Mutating a nanobody against adenosylmethionine decarboxylase

The target was adenosylmethionine decarboxylase from Bacteroidales, or possibly one domain of it.

Target sequence: MKHRFKGSHILAEFYGISNTNDDKDSLKLCLENCCEQARLTLMKFDHVVFPNGGYTAFALLAESHISIHTYPEYRSIFLDVFTCGDADTMKIIDLLSDYYQPEEKQIKVIERGNDNLNMQ

Starting nanobody, numbered sequentially rather than by an antibody scheme: QVQLVESGGGLVQSGDSLRLSCTASGRISSFYVIGWYRQAPGKRRELVADIFSSGRINYADSVKGRFTISRDNTKDTVYLQMNSLKPEDTAVYYCNAVSRRPPEAYWGKGTQVTVSS

Here is the predicted structure of the unmutated complex.
């Protein structure tokens, strides 16, 4: 696998989520599955649960990260997914969409870095 | 400015039914989602049921089959029909709504439901 000076950062907003699923074990299992299917390596996971039932979760990947911020009172979640190289970052978003079942999504993709595999 | 007013709470026995109402000072059809949360002493506030502008309805697992949410847009009111009540349903029940533009969350002051065994 080549180490490339290239990555994809997805900023996603999920709306219309009634249950943000604050169960730590369920969320960790979901993130493990997401990483397995996207061929990424989950290194560490942690979360902090707030009094209103919302949480912030962070998954440290060998290739970058996934962060999740929930707003139960707005039925909403903000997601950040960054992966290096040619990893299928959008697949993580699709799997998280299956987990959270939002009614609406807003997605912005930011390409970072650049490498030229063909030296001429 | 939107106000949400809950009513219909009270003291009942296990197995009884209650109907909660949430009346909005504005048009309920303009909300993206409206529904009910509850909070028991010493516990976090939890979703009970909600209904989206799309018609999608969600229930907490603990109330499925016993509670029914509905809305009447002509009266700007959302109802929670609570059947087969259990002591575990004892809580303050709050109406909550989210507008779309701008995204604002609104809460009622709550209504107490107490279910004795």
């Amino acid at each position: 696998m080549k180490h490339r000076f290239k990555g994809s950062h997805i900023l996603a907003e999920f709306y219309g989520i009634s249950n943000t699923n604050d169960d730590k074990d369920s969320l960790k299992l979901c993130l493990e599955n997401c990483c397995e299917q996207a061929r990424l390596t989950l290194m560490k996971f942690d979360h902090v649960v707030f009094p209103n039932g919302g949480y912030t979760a962070f998954a440290l990947l060998a290739e970058s990260h996934i962060s999740i911020h929930t707003y139960p009172e707005y039925r909403s979640i903000f997601l950040d997914v960054f992966t290096c190289g040619d990893a299928d970052t959008m697949k993580i978003i699709d799997l998280l969409s299956d987990y959270y079942q939002p009614e609406e999504k807003q997605i912005k993709v930011i390409e970072r870095g650049n490498d030229n595999l063909n030296m001429q | 400015q939107v106000q949400l007013v809950e009513s219909g709470g009270g003291l009942v026995q296990s197995g009884d039914s209650l109907r909660l109402s949430c009346t909005a000072s504005g048009r309920i059809s303009s909300f993206y989602v409206i529904g009910w949360y509850r909070q028991a002493p010493g516990k976090r506030r939890e979703l009970v049921a909600d209904i989206f502008s799309s018609g999608r309805i969600n229930y907490a697992d603990s109330v499925k089959g016993r509670f029914t949410i509905s809305r009447d847009n002509t009266k700007d009111t959302v109802y929670l029909q609570m059947n087969s009540l259990k002591p575990e349903d004892t809580a303050v029940y709050y109406c909550n709504a989210v507008s779309r533009r701008p995204p604002e969350a609104y809460w009622g002051k709550g209504t107490q439901v107490t279910v004795s065994s």

All structures and effects on binding described here were computed, and none was measured by experiment.

The first variant carried V98F in the binder's CDR3, where Val98 rested against the target's Tyr74. When introduced into the starting design, the mutation was predicted to impair binding. The complex could not be modelled with confidence, so the contacts of Phe98 were unknown. A phenyl ring may have been too bulky for a space that suited valine. The starting design remained the running best.

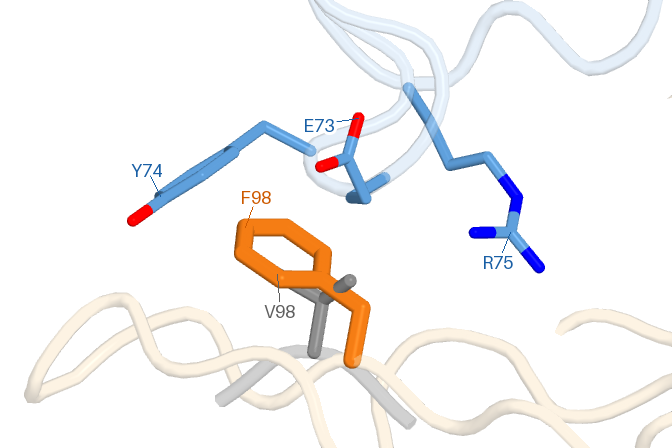
Close-up of V98F, with the old side chain in gray, the new one in orange and target residues Glu73, Tyr74 and Arg75 in blue. In every panel, a dashed line is a polar contact in that particular model; the text counts only contacts that most of the models share.

N96Q lengthened a CDR3 side chain that hydrogen-bonded to the target's Arg75. Relative to the running best, predicted binding was about the same. Gln96 kept that bond and also reached the backbone of target Glu73, while other contacts shifted around it. The additions brought no clear benefit, perhaps because a longer side chain costs more to hold still, and the mutation was not kept.

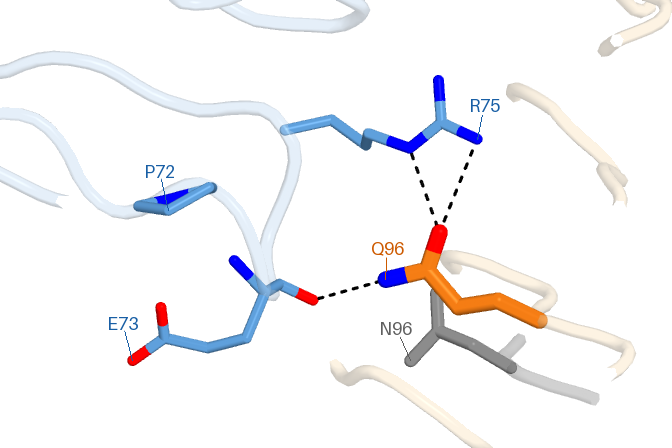
N96Q beside target residues Pro72, Glu73 and Arg75.

In CDR2, S54N put an amide in place of the hydroxyl that hydrogen-bonded to the target's Glu103. Introducing it decreased the binder's predicted affinity, and serine was retained. No reliable pose emerged. Asparagine can also donate a hydrogen bond, but its greater length and different geometry may have matched this carboxylate less well.

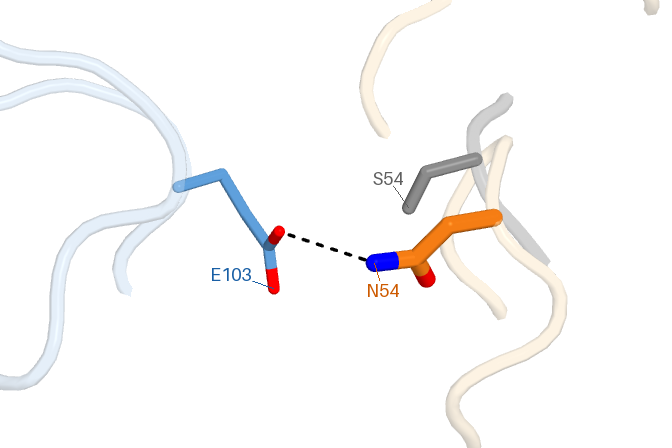
S54N beside target residue Glu103.

N58L altered a CDR2 asparagine that both lay against the target's Ser18 and hydrogen-bonded to it. In this binder, the mutation had no appreciable effect on computed binding. Leu58 still touched Ser18 but could not form the bond, and the binder's Tyr37 lost its hydrogen bond to target Arg75. The polar contact at position 58 therefore seemed dispensable, although leucine offered no advantage and was not adopted.

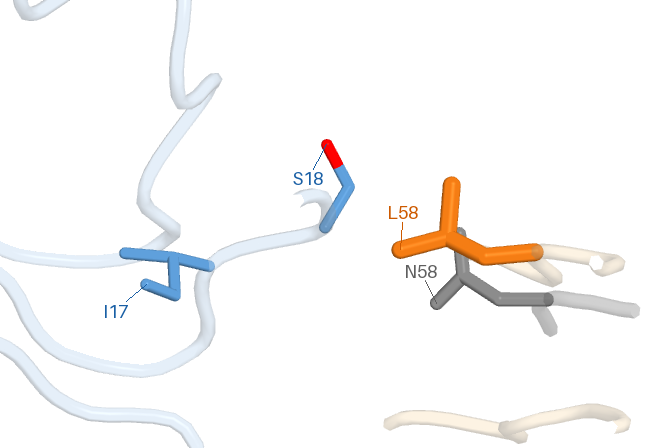
N58L with target residues Ile17 and Ser18.

Y32K replaced a CDR1 tyrosine that sat against the target's Tyr15, Gly16 and Glu104. Compared with the running best, predicted binding deteriorated, and the variant was dropped. Its placement on the target was uncertain. Lysine might have seemed a natural partner for Glu104, but a flexible, charged chain probably made a poor substitute for the flat face of a ring.

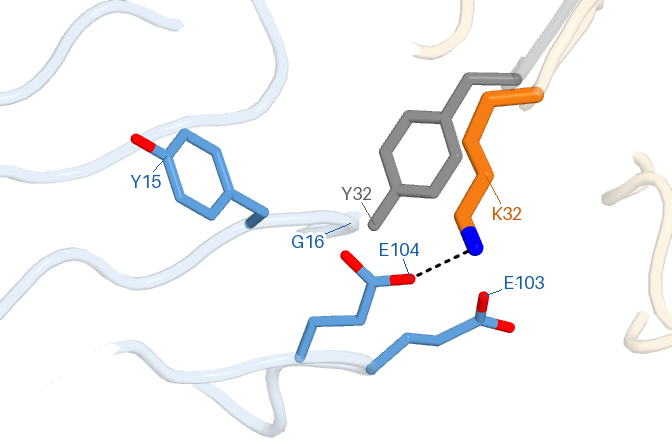
Y32K among target residues Tyr15, Gly16, Glu103 and Glu104.

R56Y changed a CDR2 arginine that hydrogen-bonded to the target backbone at Gly16 and Gln101 and leaned on Glu103. The mutation lowered the expected affinity, so arginine stayed. There was no trustworthy model of the new contacts. Arginine can donate hydrogen bonds in several directions and complement a nearby acid, and a rigid, neutral tyrosine plausibly could not fill that role.

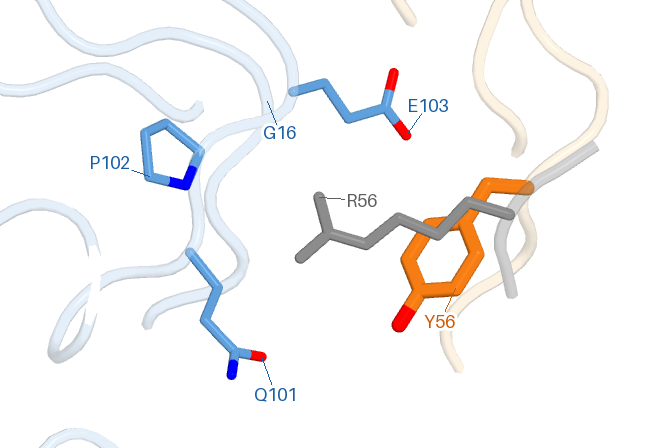
R56Y with target residues Gly16, Gln101, Pro102 and Glu103.

R100L exchanged the CDR3 arginine that formed a salt bridge with the target's Glu104 for a hydrophobic residue. Placed in this binder, it was predicted to weaken binding and was set aside. The pose was left unresolved, but leucine cannot pair with a carboxylate, which made the loss of charge attraction a likely cause.

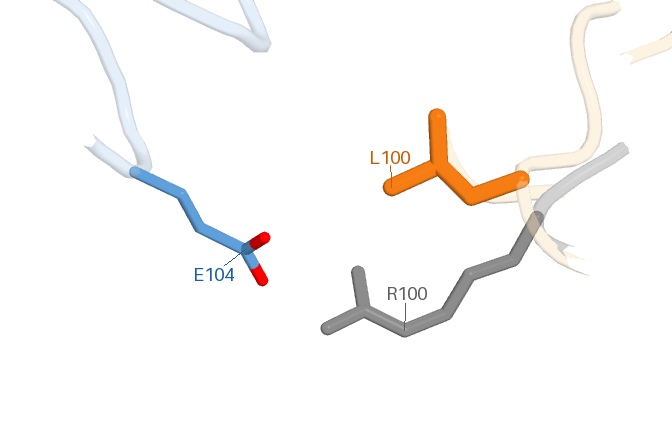
R100L beside target residue Glu104.

D50K reversed the charge of a CDR2 aspartate that hydrogen-bonded to the target's Ser18 and formed a salt bridge with its Arg75. Relative to the running best, computed binding deteriorated sharply, and aspartate was kept. No dependable complex was obtained. Lysine would have removed an attraction and put a longer, positive side chain next to Arg75, a double penalty that could account for the size of the loss.

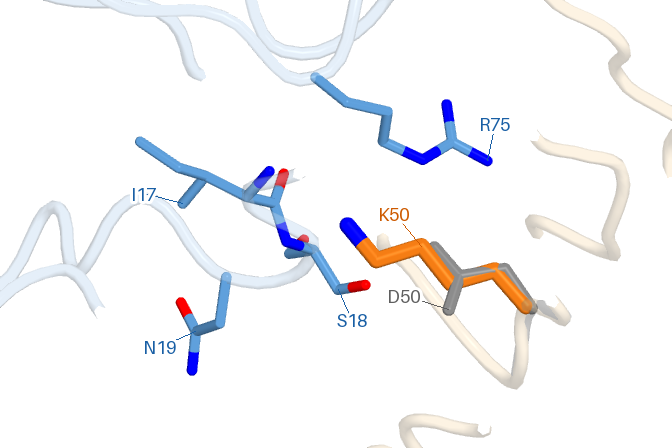
D50K, with the variant laid onto the earlier design's pose, near target residues Ile17, Ser18, Asn19 and Arg75.

Y32F removed only the hydroxyl from the CDR1 ring that met the target's Tyr15, Gly16 and Glu104. Introducing it left the predicted affinity essentially unchanged. Phe32 touched the same residues as tyrosine had. Together with the lysine variant, this suggested that the ring was the useful part of the side chain and the hydroxyl added little. The running best kept Tyr32.

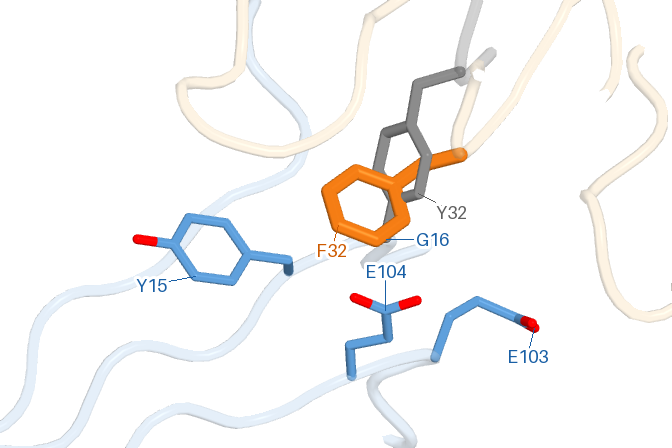
Y32F among target residues Tyr15, Gly16, Glu103 and Glu104.

F52H put a smaller, polar ring in CDR2, where Phe52 lay over the target's Gly16 and Glu103. In this binder, the mutation made little difference to modelled binding. His52 stayed against Glu103 and hydrogen-bonded to it and to target Ser18. Among other shifts, however, the binder's Ser54 lost its bond to Glu103, and Arg56 lost its bond to the Gly16 backbone. Gains and losses apparently cancelled, and the mutation was not carried forward.

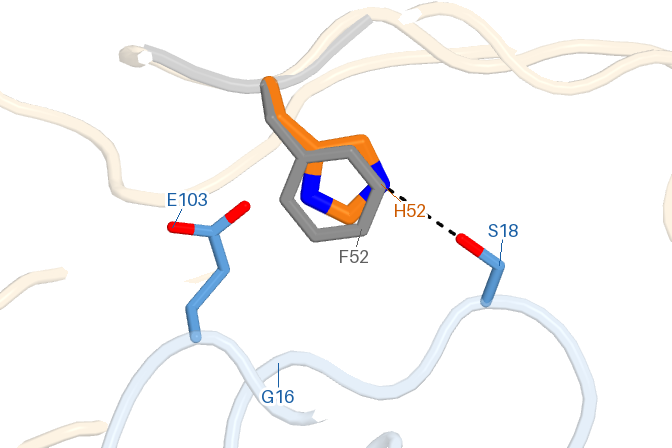
F52H, with the old binder laid onto the new pose, near target residues Gly16, Ser18 and Glu103.

V33Y enlarged a CDR1 valine that nestled against the target's Arg75. Against the running best, still the starting design, predicted binding declined, and the variant was discarded. Tyr33 could not be positioned reliably. Because the binder's Tyr37, Asp50 and Asn96 also converged on Arg75, a large ring may have crowded an already well-filled site.

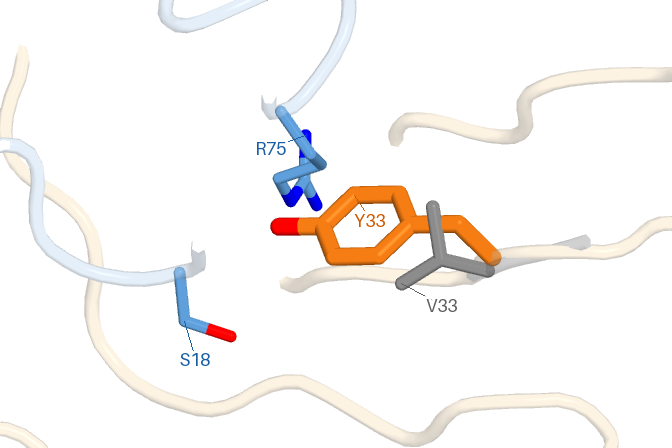
V33Y, with the variant laid onto the earlier design's pose, near target residues Ser18 and Arg75.

Y32H substituted an imidazole for the CDR1 phenol that contacted the target's Tyr15, Gly16 and Glu104. Introducing it increased the predicted affinity, and this variant became the running best. His32 only grazed those residues and Glu103, while the binder's Val98 gained contact with target Arg75 and its Pro103 with target Tyr15. The light contacts of histidine itself did not explain the gain. A smaller ring may have preserved the flat shape that lysine lacked while letting CDR3 settle differently, though the same CDR3 contacts had appeared with N96Q to no benefit.

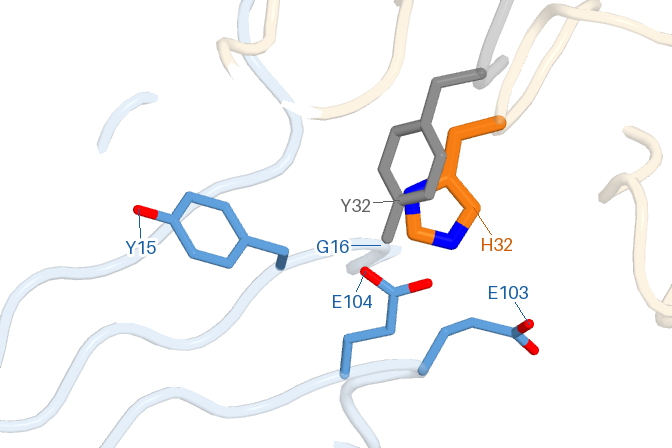
Y32H among target residues Tyr15, Gly16, Glu103 and Glu104.

With His32 in place, F52N swapped a small amide for the CDR2 ring, which now spanned the target's Gly16, Ser18 and Glu103. When introduced into this binder, it was predicted to impair binding severely, and phenylalanine stayed. No convincing pose was found. Since histidine had been tolerated here in the starting design, the likelier problem was the loss of a broad aromatic surface, rather than polarity as such.

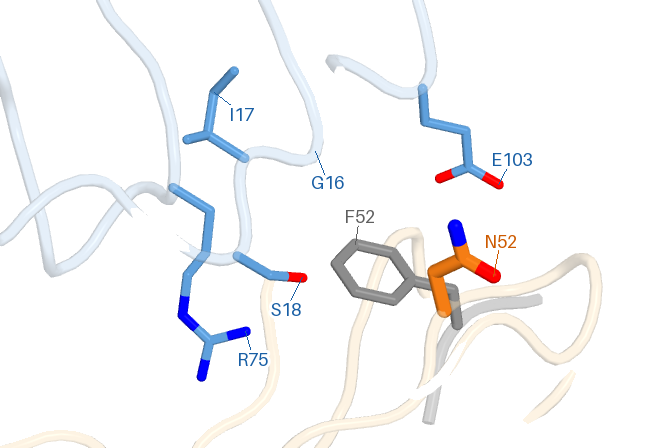
F52N with target residues Gly16, Ile17, Ser18, Arg75 and Glu103.

A105P changed a CDR3 alanine that, in the running best, only brushed the target's helical residues Glu73 and Tyr74. Relative to that design, computed binding improved, and the mutation was carried forward with Y32H. Pro105 made fuller contact with both residues. Elsewhere, among other changes, the binder's Tyr37 gained a hydrogen bond to target Asn19, and Asp50 lost its bond to Ser18. Proline probably supplied extra nonpolar surface, and its restricted backbone may also have steadied the loop.

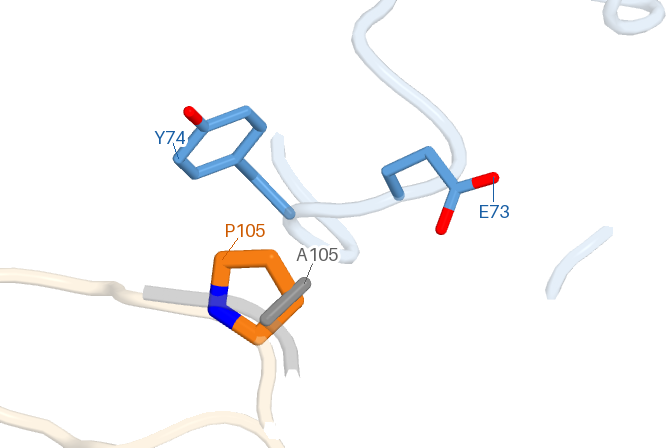
A105P beside target residues Glu73 and Tyr74.

P103I replaced the binder's Pro103, a CDR3 residue resting on the target's Tyr15. Introducing it raised the expected affinity, and it joined Y32H and A105P in the running best. Ile103 kept the Tyr15 contact and also reached target Tyr74, although the binder's Arg56 lost its hydrogen bond to the Gly16 backbone. A branched hydrophobic side chain bridging the two aromatic rings seemed to outweigh that loss.

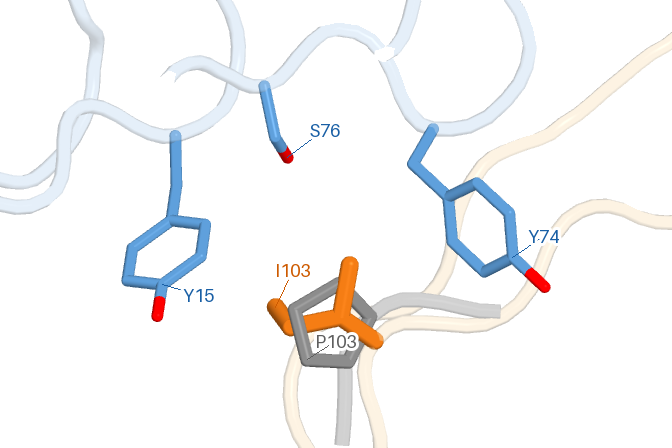
P103I with target residues Tyr15, Tyr74 and Ser76.

S54N was then made in this updated design, where Ser54 of CDR2 hydrogen-bonded to the target's Glu103 through both backbone and side chain. In this setting, the mutation was predicted to impair binding, and it was not kept. Asn54 retained only the backbone bond, and the binder's Arg56 lost its salt bridge to Glu103. New bonds to that glutamate from His32 and the Ser53 backbone evidently did not compensate. Both results at this position suggested that the compact hydroxyl suited the network around Glu103 better than an amide.

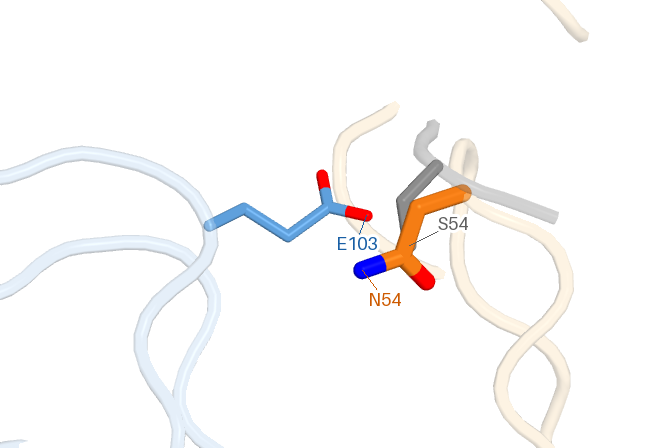
S54N next to target residue Glu103.

The best design overall combined Y32H, P103I and A105P, and it was predicted to bind far better than the starting nanobody. Its complex was modelled with confidence, and in that model His32 lay against the target's Tyr15, Gly16 and Glu104 and hydrogen-bonded to Glu104.

Final sequence: QVQLVESGGGLVQSGDSLRLSCTASGRISSFHVIGWYRQAPGKRRELVADIFSSGRINYADSVKGRFTISRDNTKDTVYLQMNSLKPEDTAVYYCNAVSRRPIEPYWGKGTQVTVSS

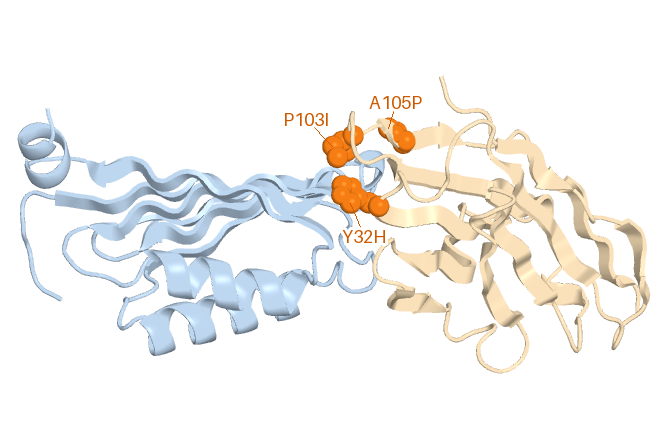
The whole final complex, with the target in pale blue, the binder in pale orange and the side chains changed by Y32H, P103I and A105P as orange spheres.

Taken together, the predictions favored a binder that complemented the target's charged residues. Target Arg75 was held by the binder's acidic Asp50 and hydrogen-bonding Tyr37, with compact valines at 33 and 98 alongside. Target Glu103 was met by the small hydroxyls of Ser53 and Ser54 and the charge of Arg56. Target Glu104 paired with a CDR3 arginine, Arg100 at the start and Arg101 in the final model.

The predictions also favored rings at binder positions 32 and 52, over the surface around target Gly16. Histidine did best at 32, and either phenylalanine or histidine served at 52. In CDR3 they favored moderately sized nonpolar residues, with Ile103 bridging the target's Tyr15 and Tyr74 and Pro105 resting on Tyr74. They argued against large aromatics at 33 or 98, loss of the ring at 32 or 52, asparagine at 54, the neutral replacements tried at 56 and 100, and a positive charge at 50. Extra hydrogen bonds alone were no guarantee of stronger predicted binding.